# A nanobody interface with a bacterial DUF433 protein

## The starting design and how it sits

The target is a bacterial DUF433 domain-containing protein, and the binder is a nanobody (VHH) of 125 residues.

Target sequence: MTSALQKAEVLLQEMSIGEKAQLAKWLTDDLSYRLPGVEKTTGVCGGSACIVRTRIPVWLLVEALHSGASEAQLLLSYPSLRAEDLTNAWAYYRANKVEIDGEIVENESIEV

Starting nanobody: QVQLQESGGGLVQAGGSLRLSCTTSGFLSRRNVISWFRQAPGEEREFVGAIILFDGGTDYADSVEGRFTISRDNAKNTFYLQMNSLKTEDTAVYYCARARLYPERYYLPSVYDVWGQGTQVTVSS

Structure prediction before any mutation:
């Protein structure tokens, strides 16, 4: 039953900007806590968030996508990935943008 | 653009040690992988080991694990392959190579876009 989503649409139309911001924060926190398919594990990817079962960091996938790689190309380049792993990576990024953007910048550093 | 140059090859007795260097010019990023391959006459290039720059992790072919170690200097422009307990079957031309974006299959030569010229290692009995 989609009744809860129908009620939420009505409420969103009536909410103030402040109320929407608070709801977004609650949803972000709740979804971040329960986001499947991504883990941080000591000794794997330097502790960065990685796709479970793999050593492929989320920041790497996001960087590749932003640089023009297609999802099809990513799946070919990383045979251990499934399409759902990419979906999980993007959801993680949306909930943890500061973390992942920071890692992208850190890993773009020119080594001298 | 990145260029790689190997050095340190030579003749060594079995059981001995040798350290190869891979000197980089140009810019590397932490997204890169640096690997060593070797090629004996009449054979295809064989993976020796890799260093993954974003976390410093290393991996080695089974035939060299425990005997060879990859490291990099503090200036970050040179990578070393320390080869210990050398065997005659380690005789080959050794190459260092760079993959621009960390590949899952870093053991495949085809994922590397920059190669050095190679350095000969000869292990005598």
């Amino acid at each position: 039953m989609t009744s809860a989503l129908q009620k939420a649409e009505v409420l969103l139309q009536e909410m103030s900007i402040g109320e929407k911001a608070q709801l977004a924060k609650w949803l972000t926190d709740d979804l971040s806590y329960r986001l499947p398919g991504v883990e941080k594990t000591t000794g794997v990817c330097g502790g960065s968030a990685c796709i479970v079962r793999t050593r492929i960091p989320v920041w790497l996938l996001v960087e590749a996508l932003h640089s023009g790689a297609s999802e099809a190309q990513l799946l070919l380049s990383y045979p251990s990935l499934r399409a759902e792993d990419l979906t999980n990576a993007w959801a993680y990024y949306r909930a943890n943008k500061v973390e992942i953007d920071g890692e992208i910048v850190e890993n773009e550093s020119i080594e001298v | 653009q990145v260029q790689l140059q190997e050095s340190g090859g030579g003749l060594v007795q079995a059981g001995g040690s040798l350290r190869l260097s891979c000197t980089t010019s140009g810019f590397l990023s932490r997204r890169n992988v640096i690997s060593w391959f070797r090629q004996a006459p009449g054979e295809e290039r064989e993976f020796v080991g890799a260093i993954i720059l974003f976390d410093g992790g290393t991996d080695y072919a089974d035939s060299v694990e425990g005997r060879f170690t990859i490291s990099r200097d503090n200036a970050k422009n040179t990578f070393y392959l320390q080869m210990n307990s050398l065997k005659t079957e380690d005789t080959a031309v050794y190459y260092c190579a760079r993959a621009r974006l960390y590949p899952e299959r870093y053991y495949l030569p085809s994922v590397y876009d920059v190669w050095g010229q190679g350095t000969q290692v000869t292990v005598s009995s």

Every structure here is predicted and every binding outcome is inferred from those predictions, with nothing measured. Numbering runs sequentially along each chain, without an antibody scheme.

In CDR1, F27 rests against target I110, R30 hydrogen bonds to target N107, and R31 lies on target W59 while forming salt bridges with target E63 and E108. In CDR2, F54 sits against target C45, P57 and W59, with D55 also touching that cysteine. In CDR3, L101 and Y102 meet target L60, while E104 and R105 engage the target loop spanning Y78 to S80.

All swaps are in the nanobody. Each design is built from and compared with the template, the best design so far, which is initially the starting sequence.

## CDR1 and CDR3 against the target's tail and loop

Design 1 swaps S to G at position 29 in CDR1 and R to N at position 105 in CDR3, and it scores below the template. In the template, S29 only grazes target N107, S109 and E111, and R105 leans on target P79. The variant has no reliable placement. Glycine may loosen CDR1, but the two effects cannot be separated.

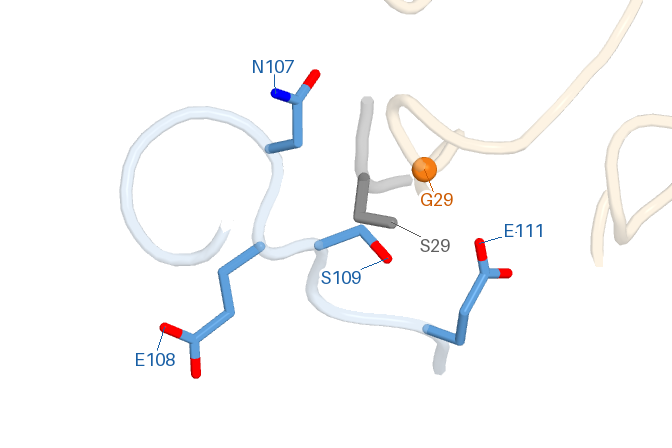
S to G at position 29, with the old side chain in gray, the new residue in orange and target N107, E108, S109 and E111 in blue. These views use one predicted model apiece and draw its polar contacts as dashes; some don't hold up in repeat predictions, and the text doesn't count them.

Design 2 pairs S to L at position 29 with E to N at position 104, and is predicted to weaken binding. The template's E104 lies along target Y78, P79 and S80, hydrogen bonding to both the backbone and side chain of that serine. Shorter, neutral asparagine might not keep both bonds, though the new pose is too uncertain to tell.

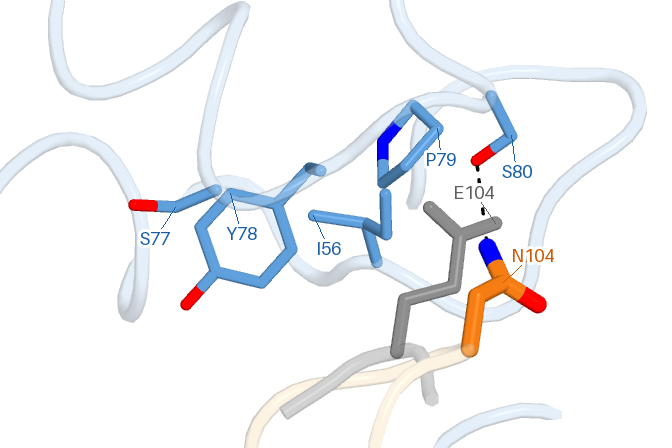
E to N at position 104, beside target Y78, P79 and S80.

Design 3 carries L to I at position 28 and R to G at position 30. It scores about level with the template, which stays. L28 has a backbone hydrogen bond with target E111, whereas I28 touches target V112. G30 gives up arginine's packing against target N107 and E111 but bonds to that asparagine backbone to backbone. Framework R72 also loses its salt bridge to target E111, so these contacts appear replaceable.

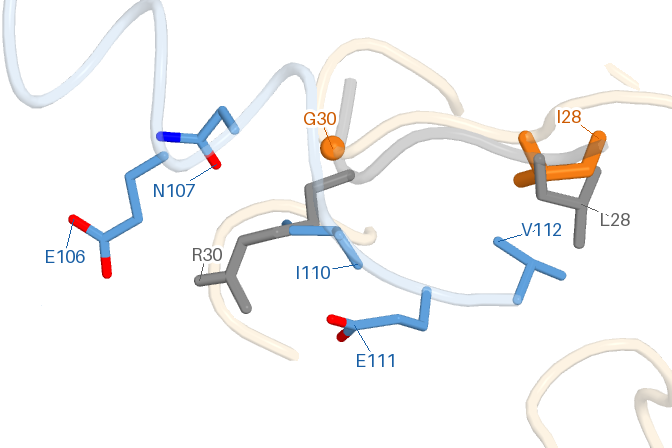
R to G at position 30 and L to I at position 28, near target N107, E111 and V112.

With S to L at position 29 and R to Y at position 30, design 4 comes out behind in the prediction. Its placement is unresolved, leaving open what replaces the R30 contacts with target N107 and E111. Adjacent bulky side chains may be hard to fit where CDR1 runs so close to the target's tail.

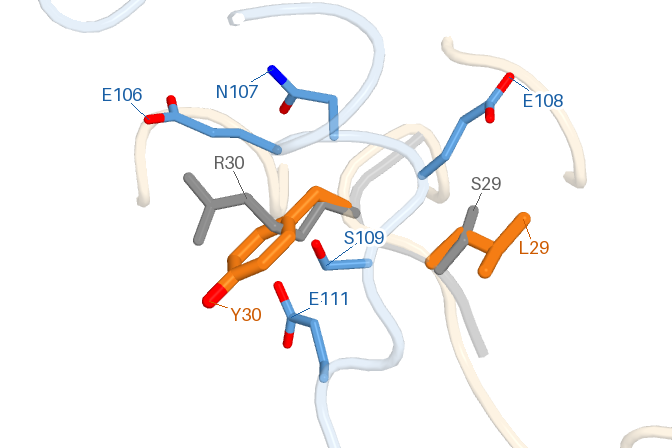
R to Y at position 30 and S to L at position 29, near target N107, E108, S109 and E111.

Design 5 swaps S to N at position 29 and E to K at position 104, a pair predicted to diminish binding. Lysine reverses the charge and cannot accept the hydrogen bonds that E104 takes from target S80. That is a plausible cause, although no dependable pose emerges and position 29 may contribute.

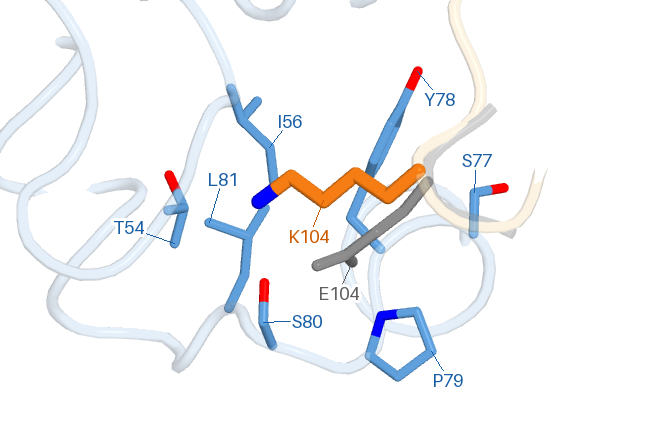
E to K at position 104, laid onto the template's pose beside target Y78, P79 and S80.

Design 6, with R to H at position 30 and Y to F at position 102, scores below the template. Y102 touches target L60 and makes a backbone hydrogen bond to target Y78. Phenylalanine could in principle do both, and design 3 manages without the R30 side chain. With no settled pose for the variant, the contacts do not explain this loss.

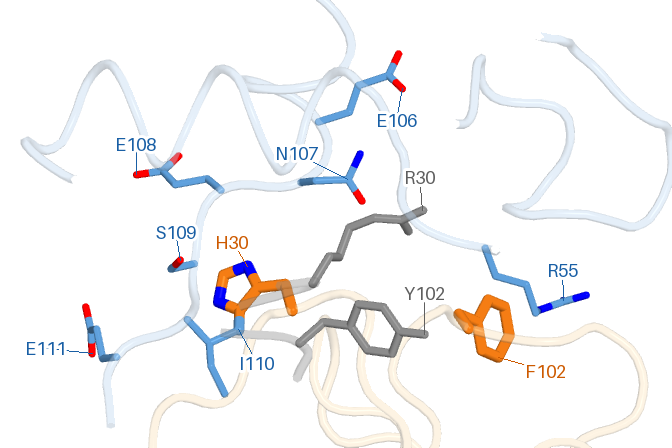
R to H at position 30 and Y to F at position 102, with target R55, N107 and E111 among the residues drawn.

Design 7 makes one swap, R to L at position 105, and predicted binding is essentially unchanged. Leucine rests on target P79 as arginine does, suggesting that this contact uses the hydrocarbon part of the side chain and needs no charge. The template keeps R105.

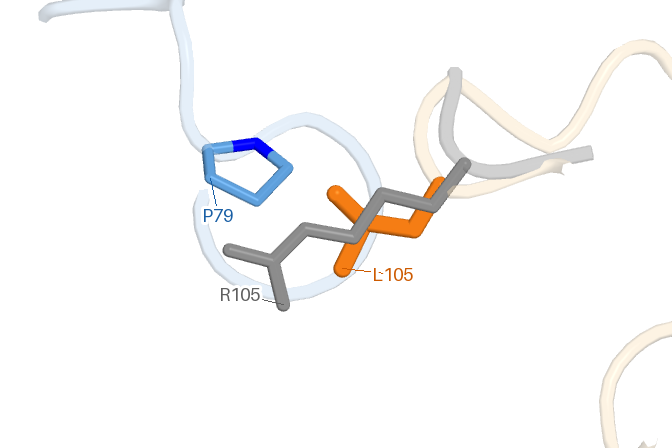
R to L at position 105, next to target P79.

## CDR2 and its neighboring loops

Design 8 swaps F to I at position 54 in CDR2 and comes out behind in the prediction. F54 lays a flat ring against target C45, P57 and W59, a largely nonpolar patch, and the isoleucine variant cannot be placed with confidence. Since this swap stands alone, hydrophobicity by itself seems insufficient, and the ring's shape or reach probably matters.

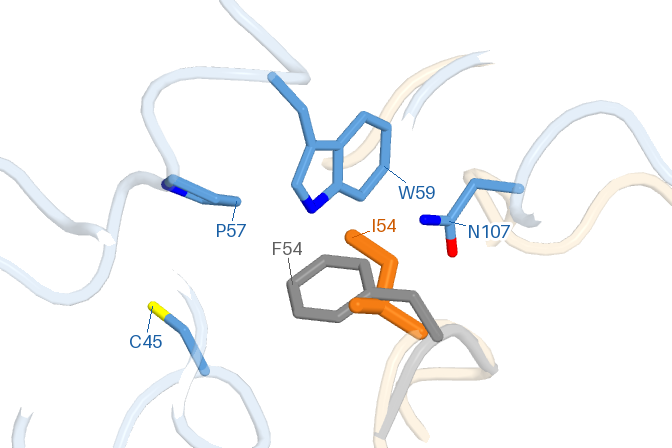
F to I at position 54, laid onto the template's pose near target C45, P57 and W59.

Design 9 combines S to F at position 29 with F to I at position 54, and is predicted to weaken binding. The binding geometry is again uncertain. A large ring in place of the lightly touching S29 does not make up for removing the ring from the patch around target W59.

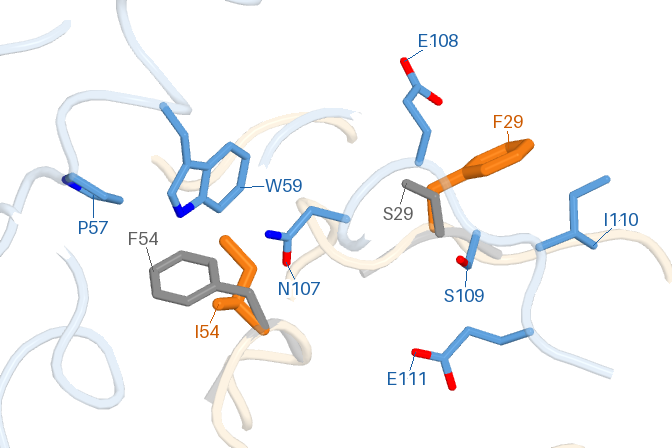
F to I at position 54 and S to F at position 29, laid onto the template's pose near target P57, W59, N107 and E111.

Design 10 swaps F to Y at position 27 in CDR1 and G to H at position 57 in CDR2, and it scores above the template. Y27 keeps the contact with target I110 and also reaches target V112. Where G57 has no steady partner, H57 lies against target R55 and hydrogen bonds to it. Either addition could account for the gain, and both swaps pass into the new template.

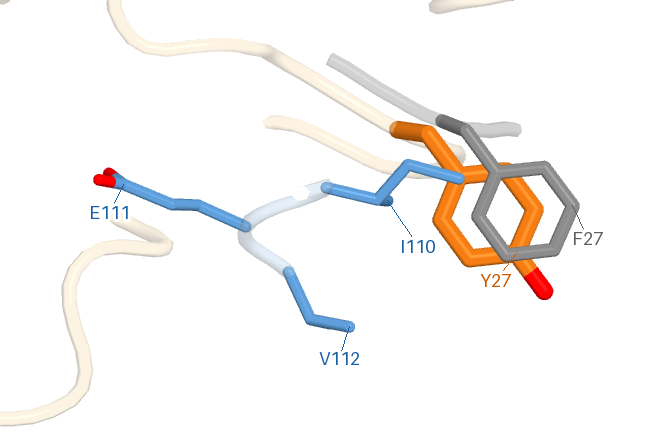
F to Y at position 27, beside target I110, E111 and V112.

In design 11, L to I at position 28 and R to F at position 105 are together predicted to diminish binding. The old residues contact target E111 and P79, respectively, and the new ones cannot be located reliably. I28 is tolerated in design 3, which casts some suspicion on the rigid ring at 105, but the backgrounds differ.

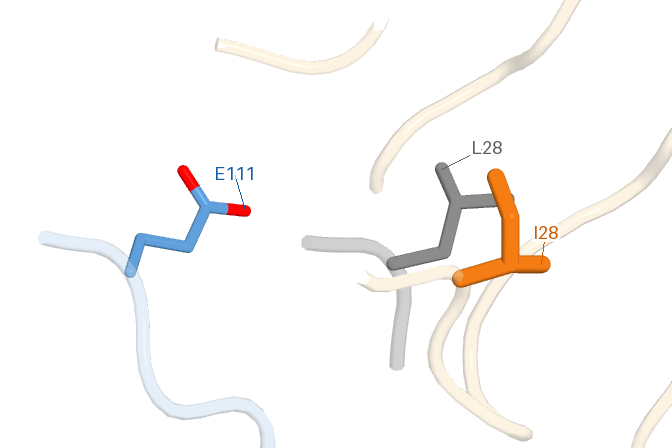
L to I at position 28, next to target E111.

## CDR3 along the target loop, and the contacts around it

Design 12 swaps P to T at position 103 in CDR3 and is predicted to boost binding greatly. P103 makes no consistent contact, whereas T103 hydrogen bonds to the backbone of target S77. Its neighbors engage more fully too: Y102 now packs against target Y78, and E104 gains contact with target I56 and a backbone hydrogen bond with target S77. Packing is lost between Y27 and target V112, and between E104 and target S80.

Replacing proline frees a backbone amide and relaxes the chain, which may let CDR3 settle along the target loop. This design becomes the template.

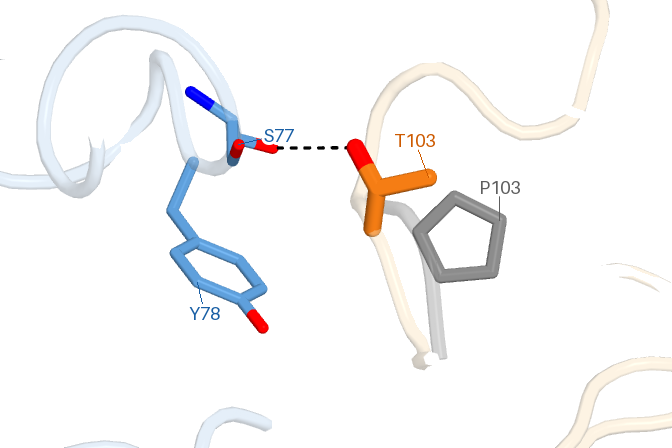
P to T at position 103, beside target S77 and Y78.

Design 13 carries Y to T at position 27 and F to T at position 54, and it scores far below the template. T27 still meets target I110, but T54 only brushes target W59 and N107, losing the ring's packing on target C45, P57 and W59. Position 54 is the likelier cause, in line with design 8.

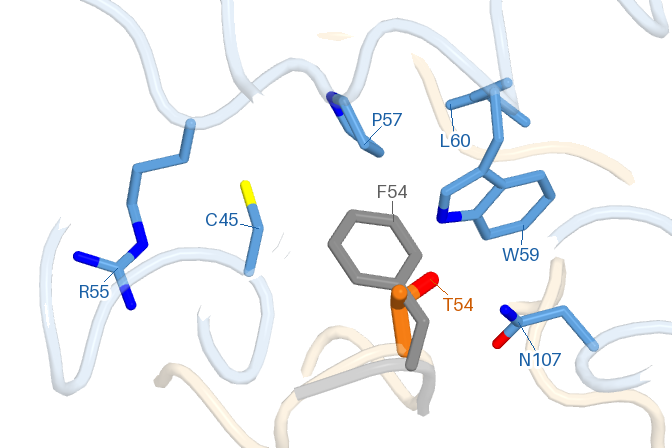
F to T at position 54, near target C45, P57, W59 and N107.

Design 14 swaps H to R at position 57 and R to N at position 105. It comes out about even in the prediction, and neither swap is kept. N105 preserves the template's contact with target P79 and its hydrogen bond to the backbone of target L76. R57 still lies against target R55, now bringing like charges together. Binder D55 loses the salt bridge to target R55 and the bond to the target C45 backbone that it has in the template, and E104 leaves target I56. The contacts do not show why these losses cost so little.

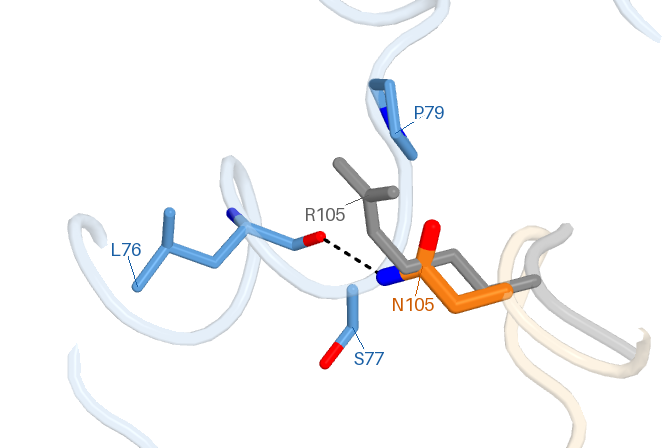
R to N at position 105, beside target L76, S77 and P79.

With H to E at position 57 and E to I at position 104, design 15 is predicted to weaken binding sharply. No trustworthy pose results. Glutamate might seem a good replacement for histidine beside target R55, but isoleucine cannot reproduce the E104 side-chain bonds to target S80. Their loss is a reasonable explanation, though it is not isolated here.

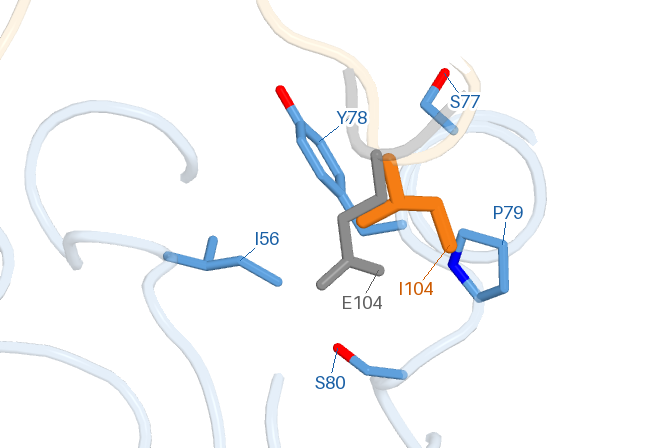
E to I at position 104, laid onto the template's pose near target I56, Y78, P79 and S80.

Design 16 pairs S to H at position 29 with R to Q at position 105, and comes out far behind in the prediction. H29 turns serine's light touch into a hydrogen bond with the backbone of target E108. Q105 stays on target P79 but lacks the bond to target L76. Because leucine and asparagine are tolerated at 105, a poor fit at 29 seems more likely, despite the added bond.

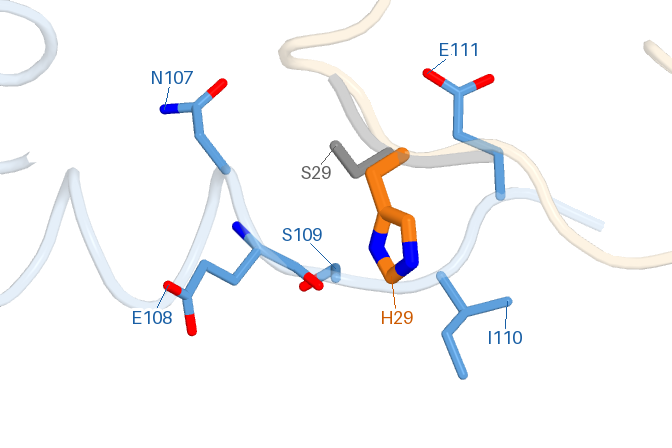
S to H at position 29, beside target N107 through E111.

Design 17 swaps Y to F at position 27 and L to V at position 101, and is predicted to strengthen binding. F27 rests on target I110 as tyrosine does. The smaller V101 only skims target L60 and Y78, where leucine packs against the former. Meanwhile R31 regains the salt bridge with target E108 seen in the starting design. Less bulk in CDR3 may let the nanobody seat better, but neither swap can be credited alone. Both enter the template.

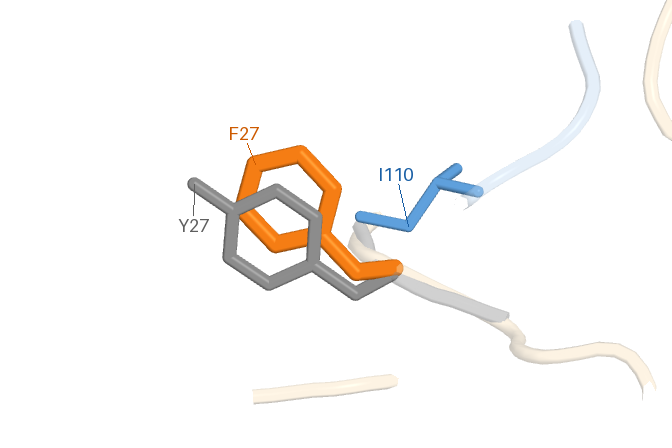
Y to F at position 27, next to target I110.

Design 18, with Y to N at position 102 and T to R at position 103, scores far below the template. It removes the ring lying against target L60 and Y78, and puts a long, charged side chain where threonine bonds to target S77. Lost packing or crowding could each be responsible, and the prediction offers no firm pose to distinguish them.

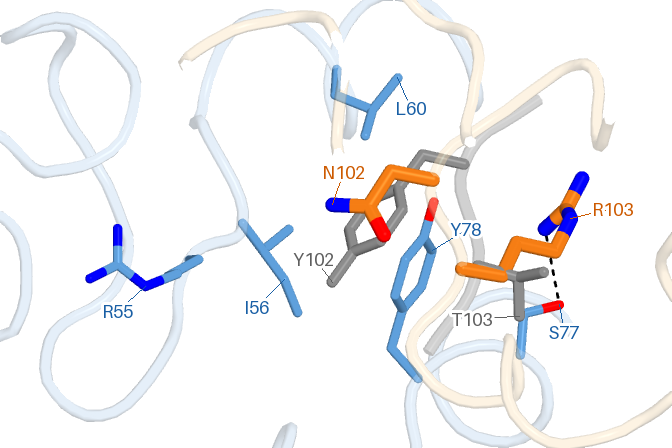
Y to N at position 102 and T to R at position 103, near target L60, S77 and Y78.

Design 19 swaps H to G at position 57 and R to L at position 105. It scores on a par with the template, which is retained. G57 keeps only a faint contact with target R55, L105 takes over the packing on target P79, and S29 now rests against target E108. The histidine therefore seems dispensable in this background.

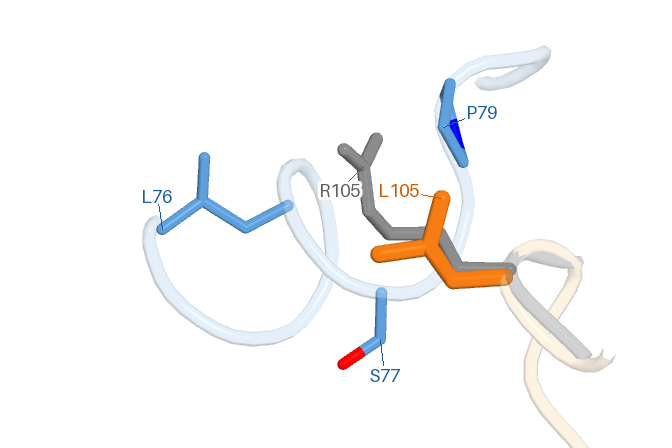
R to L at position 105, beside target L76, S77 and P79.

## The whole interface

Design 17 is the best overall, scoring far above the starting design with a confidently predicted interface. It carries G to H at position 57, L to V at position 101 and P to T at position 103, with position 27 back at phenylalanine.

Its sequence: QVQLQESGGGLVQAGGSLRLSCTTSGFLSRRNVISWFRQAPGEEREFVGAIILFDGHTDYADSVEGRFTISRDNAKNTFYLQMNSLKTEDTAVYYCARARVYTERYYLPSVYDVWGQGTQVTVSS

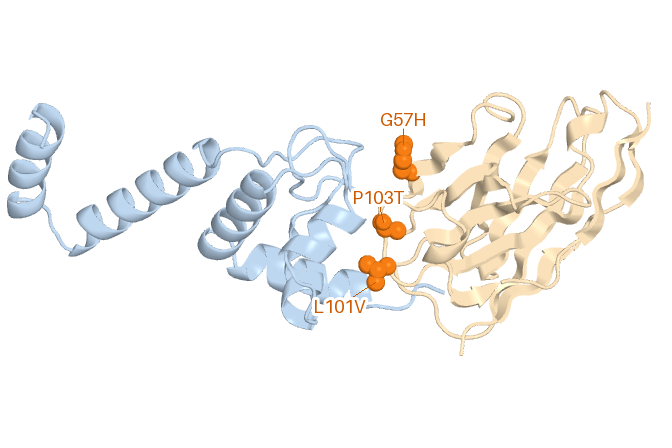
The whole complex, with the target in pale blue, the nanobody in pale orange and the changed side chains H57, V101 and T103 as orange spheres.

The predictions favor a CDR3 that follows the target from S77 to S80 closely. Threonine in place of proline at 103 has the clearest support, since that swap alone gives a large gain. Beside it, the preferred residues are tyrosine at 102, covering target L60 and Y78, and glutamate at 104, accepting hydrogen bonds from target S80. Every design replacing either falls behind, though always with a second swap present.

In CDR2, the predictions favor an aromatic ring at 54 against target C45, P57 and W59. In CDR1, the best design keeps a ring at 27 on target I110, a small serine at 29, and arginine at 31 facing target E63 and E108, although that arginine is never varied.

There is some latitude at binder positions 30 and 57, where glycine can serve, at 101, where valine suffices, and at 105, where arginine, leucine and asparagine all cover target P79. The changes to avoid, as far as these predictions go, are restoring proline at 103, trading the ring at 54 for a smaller branched side chain and, on the evidence of paired swaps only, replacing binder S29, Y102 or E104.